# Substitutions in a nanobody designed against a bacterial thioredoxin

The target is a thioredoxin from Eubacteriales, a member of a family of small disulfide-reducing proteins. The site is a patch of loops and adjoining helix, approached by a 122-residue nanobody.

Target sequence: MAERIHAGDFDSKVLADGTFALVDFYSDSCVPCKRMSPVLAELEESYAGKLYVGKVNIAYEPELVEKYEVSSAPTLVFFKDGKEIQRLTGVQKKADLEKFISENV

Starting nanobody: QVQLQESGGGLVQAGGSLRLSCAASGRTSNILFMGWFRQAPGKEREFVAAVIWPVDSTYNADSVKGRFTISRDNAKNTVSLQMNSLKPEDTAVYYCAALADLSTADGFRLYWGQGTQVTVSS

Here is the predicted structure of the unmutated complex.
């Protein structure tokens, strides 16, 4: 299950050199966001040791919402070696995410 | 659809205090958080403090911890920032910000006030 990330530990968990991360920005009121939970769990299992998977509740993280200019949920952001390399809004299929992941692992 | 109006900025000597206020109007029923950011000349905007609306809890940035206190008006969509022990490095434009879930179909939006200048002289 994707780990919940807070502003205080985001840099160390997501932005460290040598890290490839997928971060799901969600809210508790976002019904479509619930569809991403099983997809993220499958990716975390399939890419253990290669991909860090985490999630950010936008209602509780004003610093991260502002920093990453998140304006909708779900918003999925890939980070590699400390920088954003891809951003996808709305519900995403596992297969579409895996295409991008395979190009970066 | 949400308008934010800041007040209370100004010029103050180091060690002094100011109280900022921000009132939200328009479609305010679904605010998720409301708080303050600041931007000094030549620097990136930084978080200062916020009230997390669903749980009515507060967060402060480390740089202002123990000096600034954010509070929510019981009857209004208003937040206030009490700034004590002010330092020259607190000089910035202070922006009120609110995250509102205006519709579940449309997601959410971060709204900004016009900003209020705080200047702390040494």
């Amino acid at each position: 299950m994707a780990e919940r990330i807070h502003a205080g530990d985001f840099d160390s968990k997501v932005l460290a050199d040598g890290t490839f991360a997928l971060v799901d920005f969600y809210s508790d009121s976002c019904v479509p966001c619930k569809r991403m939970s099983p997809v993220l769990a499958e990716l975390e299992e399939s890419y253990a040791g290669k991909l860090y998977v985490g999630k950010v509740n936008i209602a509780y993280e004003p610093e991260l919402v502002e920093k990453y200019e998140v304006s909708s949920a779900p918003t999925l952001v890939f980070f590699k070696d400390g920088k954003e390399i891809q951003r996808l809004t709305g519900v995403q299929k596992k297969a579409d995410l895996e295409k991008f992941i395979s190009e970066n692992v | 659809q949400v308008q934010l109006q800041e007040s209370g900025g100004g010029l103050v000597q180091a060690g002094g205090s100011l109280r900022l206020s921000c009132a939200a109007s328009g479609r305010t029923s679904n605010i998720l958080f409301m708080g303050w950011f600041r931007q000094a000349p030549g620097k990136e905007r930084e978080f200062v403090a916020a009230v997390i609306w669903p749980v009515d809890s507060t967060y402060n940035a480390d740089s202002v911890k123990g000096r600034f206190t954010i509070s929510r008006d019981n009857a209004k969509n208003t937040v206030s920032l009490q700034m004590n022990s002010l330092k020259p490095e607190d000089t910035a434009v202070y922006y009120c910000a609110a995250l509102a879930d205006l519709s579940t179909a449309d997601g959410f939006r971060l709204y900004w006030g016009q900003g209020t200048q705080v200047t702390v002289s040494s």

Residues are numbered sequentially along each chain, without an antibody numbering scheme. The starting nanobody covers target residues between Ile58 and Ala73 and also reaches Ser29. All structures and binding changes come from computational prediction, with none measured in the laboratory. Each variant carries substitutions in the incumbent, the best nanobody so far, and is compared with it.

## 1. Positions 33 and 108

This variant changes phenylalanine 33 to valine and phenylalanine 108 to tyrosine. Phe33, in CDR1, rests on target Ala59, Pro62 and Val65, while Phe108, in CDR3, lies against target Ile58 and Val70 through Ala73.

The result is a large predicted loss, and the starting design stays. No reliable complex emerges. Valine may be too short to replace the ring, although this pair cannot separate the two effects.

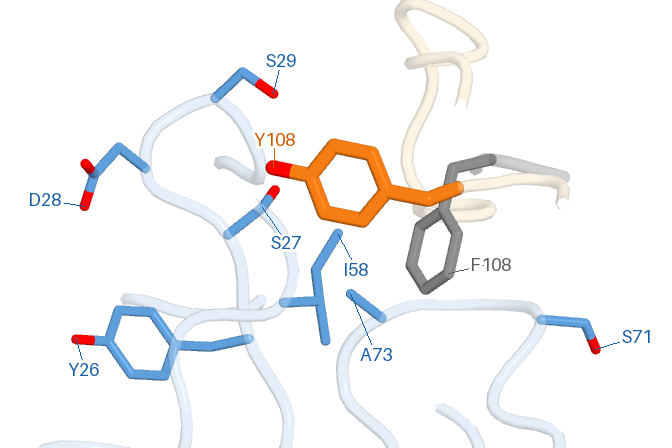
Phenylalanine 108 to tyrosine, overlaid on the earlier pose near target Ser27, Ile58 and Ala73, with the old side chain gray, the new one orange and target residues blue. Only one of the repeated predictions is pictured each time, with dashes for its possible hydrogen bonds; the text counts only contacts that most of the models share.

## 2. Positions 33 and 108

The same rings change again: phenylalanine 33 to tryptophan, over target Ala59, Pro62 and Val65, and phenylalanine 108 to tyrosine, beside target Ile58.

The variant is a better predicted binder and becomes the incumbent. Trp33 keeps the packing and adds a hydrogen bond to the target's Ile58 backbone. Tyr108 hydrogen-bonds to target Ser27 and pairs backbones with Ser71. Both rings offer a polar group without giving up bulk, which plausibly explains the gain. Since Tyr108 is accommodated here, valine is the likelier cause of the previous loss.

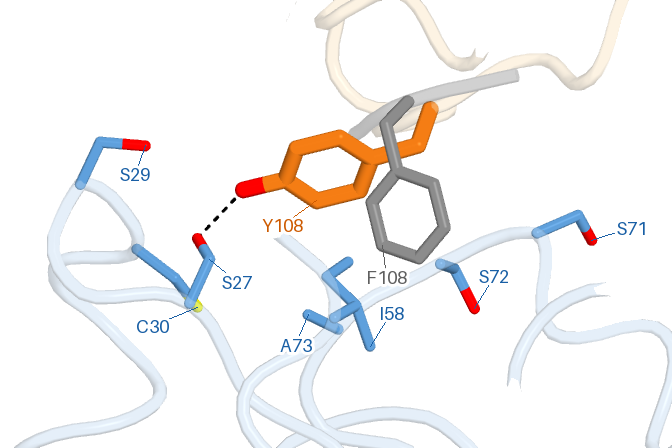
Phenylalanine 108 to tyrosine, with target Ser27, Ile58 and Ser71 through Ala73.

## 3. Position 99

The single substitution is leucine 99 to phenylalanine, where CDR3 meets target Ile58.

The calculation favors it, and it is carried forward. Phe99 spans target Ile58 and Val65, probably covering this hydrophobic patch more fully. Elsewhere, nanobody Asp106 settles against target Pro32 and Tyr108 against Ser71, while nanobody Asp101 loses its hydrogen bond to target Ser29.

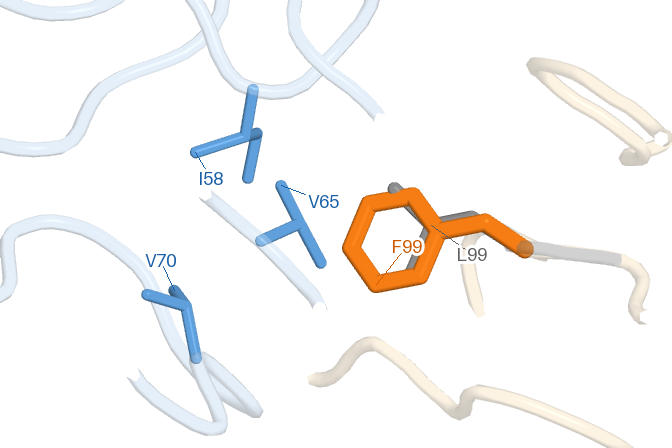
Leucine 99 to phenylalanine, with target Ile58, Val65 and Val70.

## 4. Positions 32 and 50

Leucine 32 to serine in CDR1 is combined with alanine 50 to isoleucine in CDR2. Leu32 contacts target Ala59, and Ala50 sits against target Pro62.

This is a much poorer predicted binder, with no dependable pose, and it is dropped. Isoleucine may crowd the target proline, or serine may remove useful nonpolar contact.

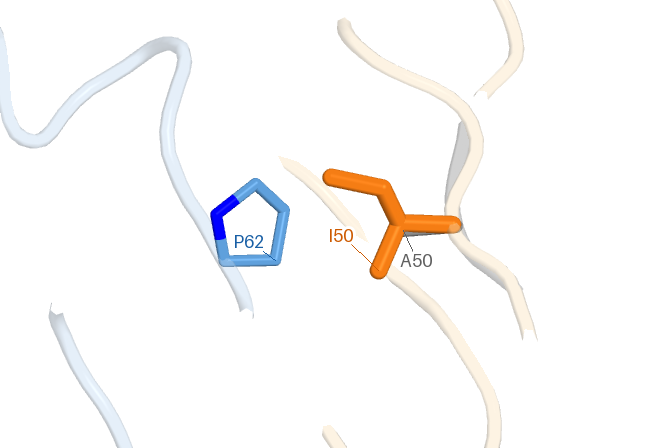
Alanine 50 to isoleucine, overlaid on the earlier pose beside target Pro62.

## 5. Positions 52 and 108

Here the substitutions are isoleucine 52 to phenylalanine and tyrosine 108 to aspartate. Ile52 lies on target Tyr60 and Pro62, and Tyr108 bridges target Ser27, Ile58 and Ser71 through Ala73.

The calculation strongly disfavors the pair and cannot place the nanobody with confidence, so the incumbent stands. Replacing a ring with a short, charged group beside target Ile58 is probably costly, though Phe52 could also fit badly.

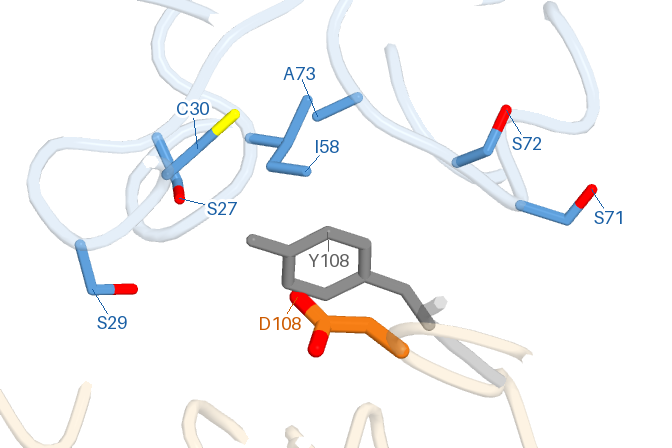
Tyrosine 108 to aspartate, overlaid on the earlier pose among target Ser27, Ile58 and Ser71 through Ala73.

## 6. Positions 54 and 55

Neighbors in CDR2 change together: proline 54 to isoleucine and valine 55 to aspartate. Val55 leans on target Tyr60, which Pro54 only grazes.

A predicted gain follows, and both are retained. The roles reverse, with Ile54 now against target Tyr60 and Asp55 scarcely reaching it. Isoleucine may offer the ring a better hydrophobic partner, or removing proline may relax the loop. Neither substitution is tested alone.

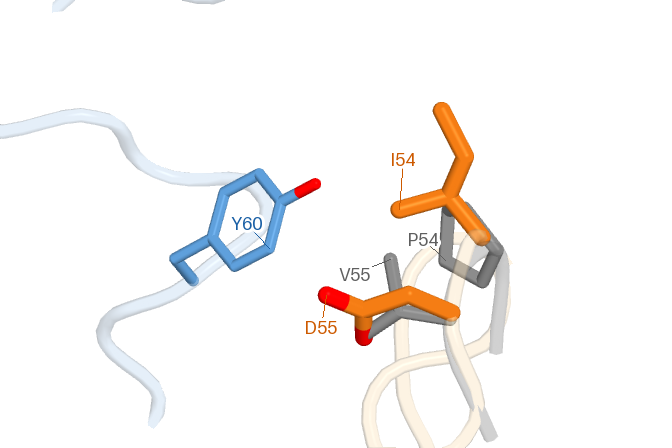
Proline 54 to isoleucine and valine 55 to aspartate, beside target Tyr60.

## 7. Positions 99 and 110

This CDR3 variant combines phenylalanine 99 to glutamate with leucine 110 to valine. Phe99 covers target Ile58 and Val65, and Leu110 rests against target Glu66.

Predicted binding falls sharply, and the variant is set aside without a credible pose. Glutamate would put a charge on a hydrophobic patch near an acidic helix, a likely penalty. The shorter valine may add to it.

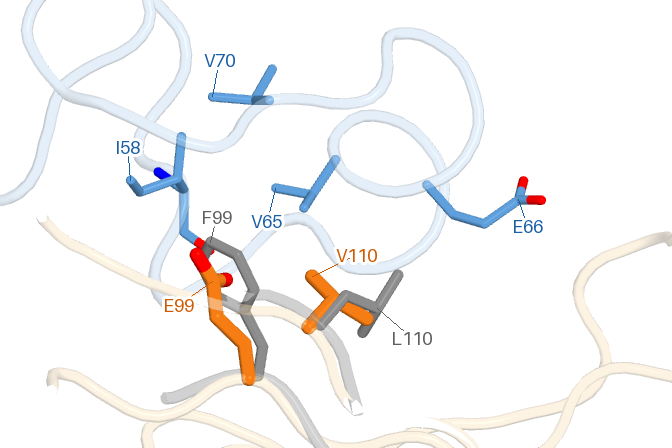
Phenylalanine 99 to glutamate and leucine 110 to valine, overlaid on the earlier pose near target Ile58, Val65 and Glu66.

## 8. Positions 33 and 108

The substitutions are tryptophan 33 to phenylalanine and tyrosine 108 to proline. Besides packing, the old side chains hydrogen-bond to the target's Ile58 backbone and Ser27, respectively.

The predicted loss is large, and the incumbent remains. Both hydrogen bonds disappear, although Phe33 still packs. Pro108 meets target Cys30, Ile58 and Ala73, and its backbone bonds to Ala73 instead of Ser71. Nanobody Leu110 and Trp112 come away from target Glu66. Proline, which lacks a backbone NH, probably shifts CDR3, and new contacts elsewhere do not compensate.

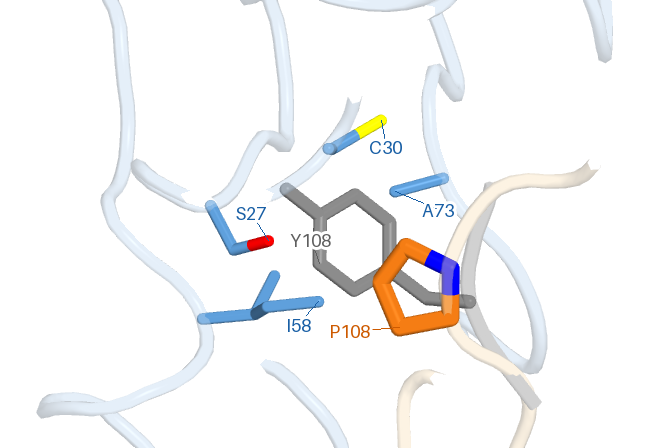
Tyrosine 108 to proline, with the old nanobody overlaid on the new pose near target Cys30, Ile58 and Ala73.

## 9. Positions 55 and 101

Aspartate 55 to asparagine accompanies aspartate 101 to glycine. The old residues only brush target Tyr60 and Ser29, respectively.

Predicted binding is essentially unchanged, so neither is adopted. Asn55 remains marginal and Gly101 has no stable target contact, suggesting that these charges contribute little.

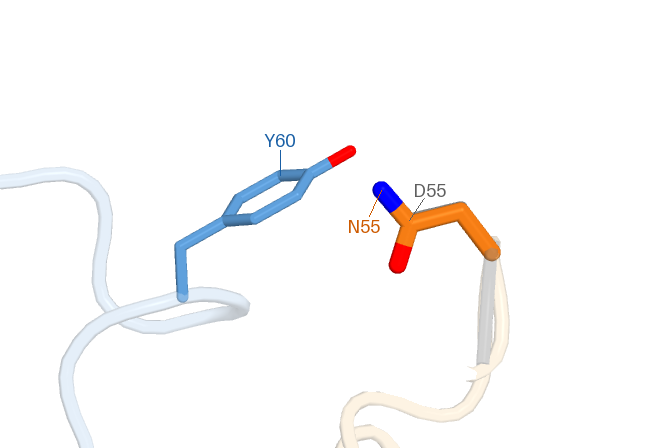
Aspartate 55 to asparagine, beside target Tyr60.

## 10. Position 101

Aspartate 101 to asparagine is tested alone, at its faint contact with target Ser29.

The calculation shows no clear preference, and the incumbent is kept. Asn101 makes the same glancing contact, consistent with a peripheral position indifferent to this charge.

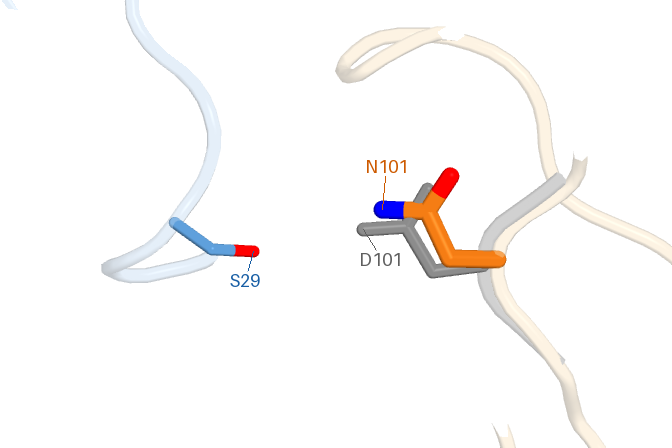
Aspartate 101 to asparagine, beside target Ser29.

## 11. Positions 59 and 107

This variant pairs tyrosine 59 to lysine in CDR2 with glycine 107 to arginine in CDR3. Tyr59 hardly reaches target Tyr60, and Gly107 skims target Ser71.

It is a better predicted binder and replaces the incumbent. Lys59 forms a salt bridge with target Glu61 and a hydrogen bond to the Tyr60 backbone. Arg107 only brushes target Ser71 and Ser72, while nanobody Asp106 gains contact with target Cys30. The contacts point toward lysine, but either added positive charge could help near this acidic surface.

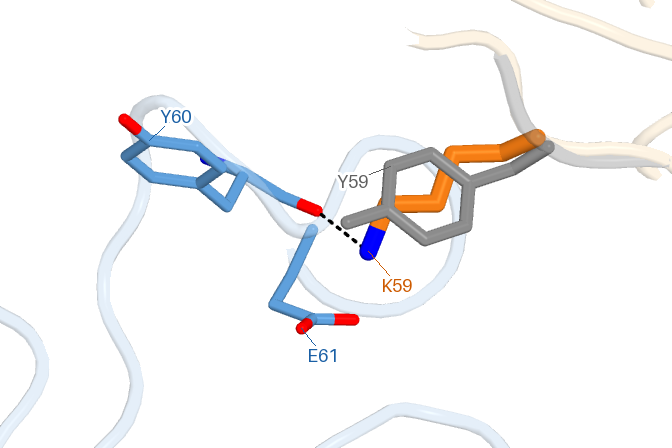
Tyrosine 59 to lysine, with target Tyr60 and Glu61.

## 12. Positions 55 and 106

Aspartate 55 to glutamate is joined by aspartate 106 to serine. Asp55 grazes target Tyr60, whereas Asp106 lies on target Cys30 and Pro32 and pairs backbones with Ala73.

The predicted effect is neutral, and the incumbent stays. Glu55 packs against target Tyr60 and hydrogen-bonds to it. Ser106 keeps the backbone bond but loses the packing. The changes may cancel, or both may matter little.

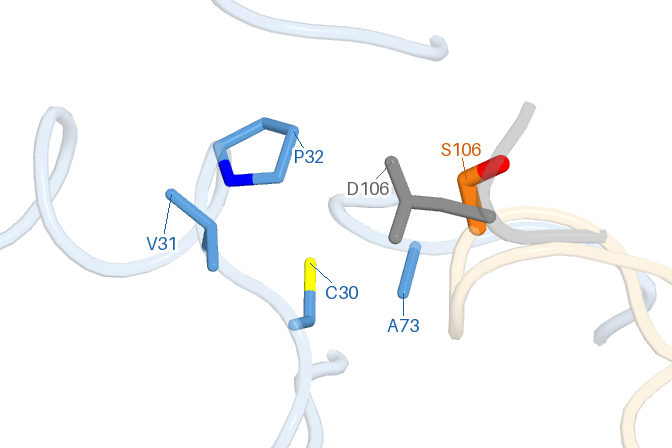
Aspartate 106 to serine, with target Cys30, Pro32 and Ala73.

## 13. Positions 33 and 59

The next pair is tryptophan 33 to tyrosine and lysine 59 to serine. Trp33 bonds to the target's Ile58 backbone and covers Ala59, Pro62 and Val65, while Lys59 engages target Tyr60 and Glu61.

The variant is disfavored by the calculation and discarded. Tyr33 retains target Ala59 and Pro62 but loses Val65 and the hydrogen bond. Ser59 has no lasting target contact. Either loss could account for the decline.

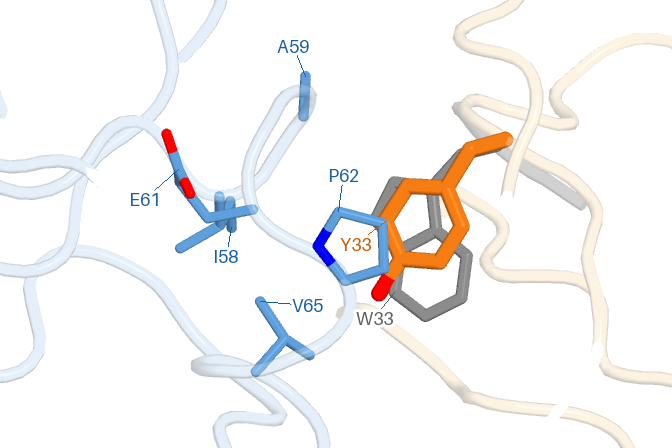
Tryptophan 33 to tyrosine, with target Ile58, Ala59, Pro62 and Val65.

## 14. Positions 99 and 110

Phenylalanine 99 to leucine and leucine 110 to alanine alter the CDR3 residues lying on target Ile58 and Val65, and on target Glu66, respectively.

The outcome is a predicted loss, and neither is kept. Leu99 holds only target Val65, and Ala110 falls out of contact. Nanobody Asp106 also leaves target Cys30 and Pro32, though Arg107 gains Ser72. Reduced hydrophobic coverage is the likely cause, in agreement with variant 3.

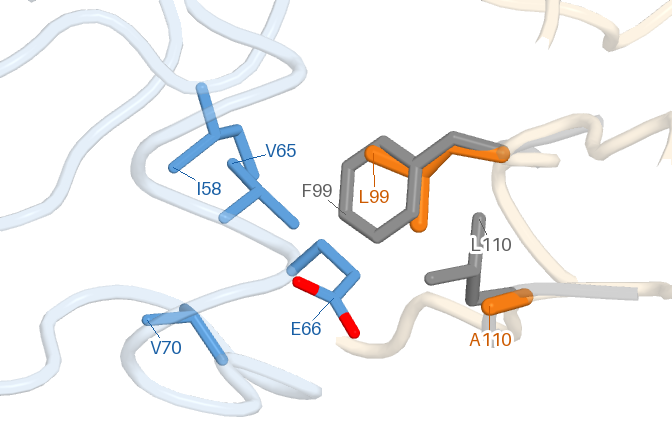
Phenylalanine 99 to leucine and leucine 110 to alanine, with target Ile58, Val65 and Glu66.

## 15. Position 101

Aspartate 101 to glycine now appears alone, removing the side chain that skims target Ser29.

Predicted binding stays about level, and the incumbent is retained. Gly101 makes no persistent target contact. Nanobody Asp106 loses its packing on target Cys30, and Tyr108 its packing on Ala73, so these contacts also appear dispensable.

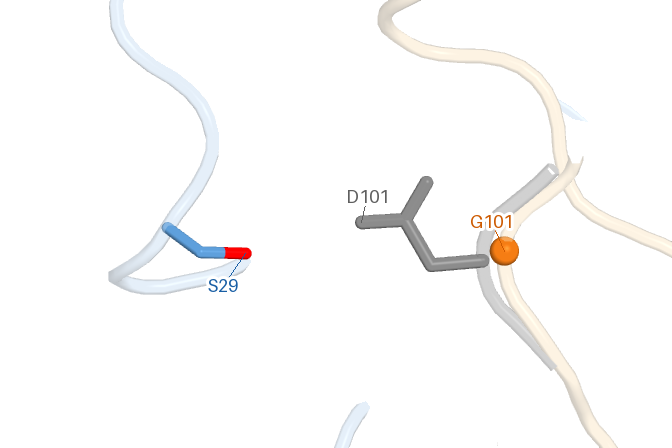
Aspartate 101 to glycine, beside target Ser29.

## 16. Positions 108 and 110

Tyrosine 108 to leucine is combined with leucine 110 to threonine. Tyr108 reaches target Ser27, Ile58 and Ser71 through Ala73, and Leu110 contacts target Glu66.

This variant is a poorer predicted binder and is not adopted. Leu108 preserves much of the packing and the backbone bond to target Ser71, but loses Ser27 and Ala73. Thr110 disengages, and nanobody Asp106 leaves target Cys30. Leucine seems only a partial replacement for tyrosine, although threonine may share the cost.

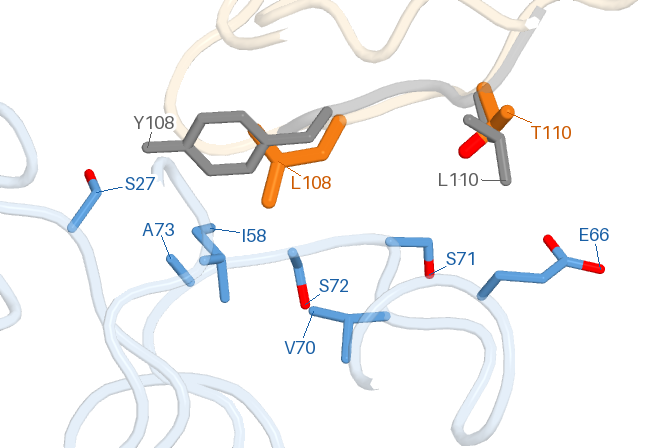
Tyrosine 108 to leucine and leucine 110 to threonine, with target Ser27, Ile58, Glu66 and Ser71.

## 17. Positions 108 and 110

Here tyrosine 108 to alanine accompanies leucine 110 to lysine. The old residues lie between target Ser27, Ile58 and the Ser71 loop, and against target Glu66, respectively.

The calculation heavily disfavors the variant, leaving the incumbent in place. Lys110 forms a salt bridge with target Glu66, but Ala108 keeps only its backbone bond to Ser71. The new charge pair apparently cannot repay the lost packing.

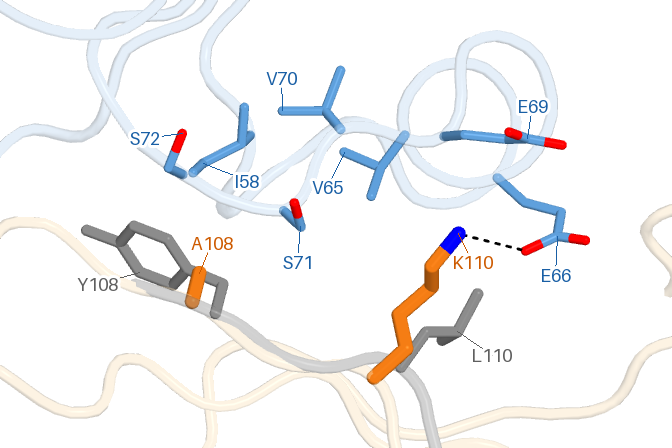
Tyrosine 108 to alanine and leucine 110 to lysine, with target Ile58, Glu66, Ser71 and Ser72.

## The final design and what the target favors

Variant 11 is the best overall, a far better predicted binder than the start, with a confidently modelled interface. It carries Trp33, Ile54, Asp55, Lys59, Phe99, Arg107 and Tyr108.

Final nanobody: QVQLQESGGGLVQAGGSLRLSCAASGRTSNILWMGWFRQAPGKEREFVAAVIWIDDSTKNADSVKGRFTISRDNAKNTVSLQMNSLKPEDTAVYYCAAFADLSTADRYRLYWGQGTQVTVSS

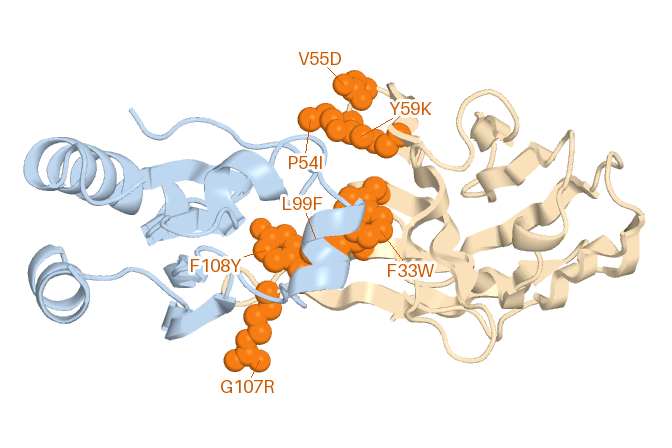
The final complex, with the target pale blue, the nanobody pale orange and side chains that differ from the start as orange spheres.

The predictions favor aromatic side chains around target Ile58, Pro62 and Val65: tryptophan at nanobody position 33, phenylalanine at 99 and tyrosine at 108. Trp33 and Tyr108 combine packing with hydrogen bonds to the target's Ile58 backbone and Ser27. Only the preference at 99 is isolated by a single substitution.

Around this core, the favored design places hydrophobic Ile52 and Ile54 on target Tyr60, small Ala50 against Pro62, Leu32 on Ala59 and Lys59 beside Glu61. Target Glu66 meets nanobody Leu110 and framework Phe37, Arg45 and Trp112. Nanobody positions 55, 101 and 106 appear tolerant of the replacements tried.

The calculations argue against valine at 33, acidic residues at 99 or 108, and alanine or proline at 108, although each was tested with a second substitution. They favor keeping the aromatic core intact and adding complementary polar contacts at its edge.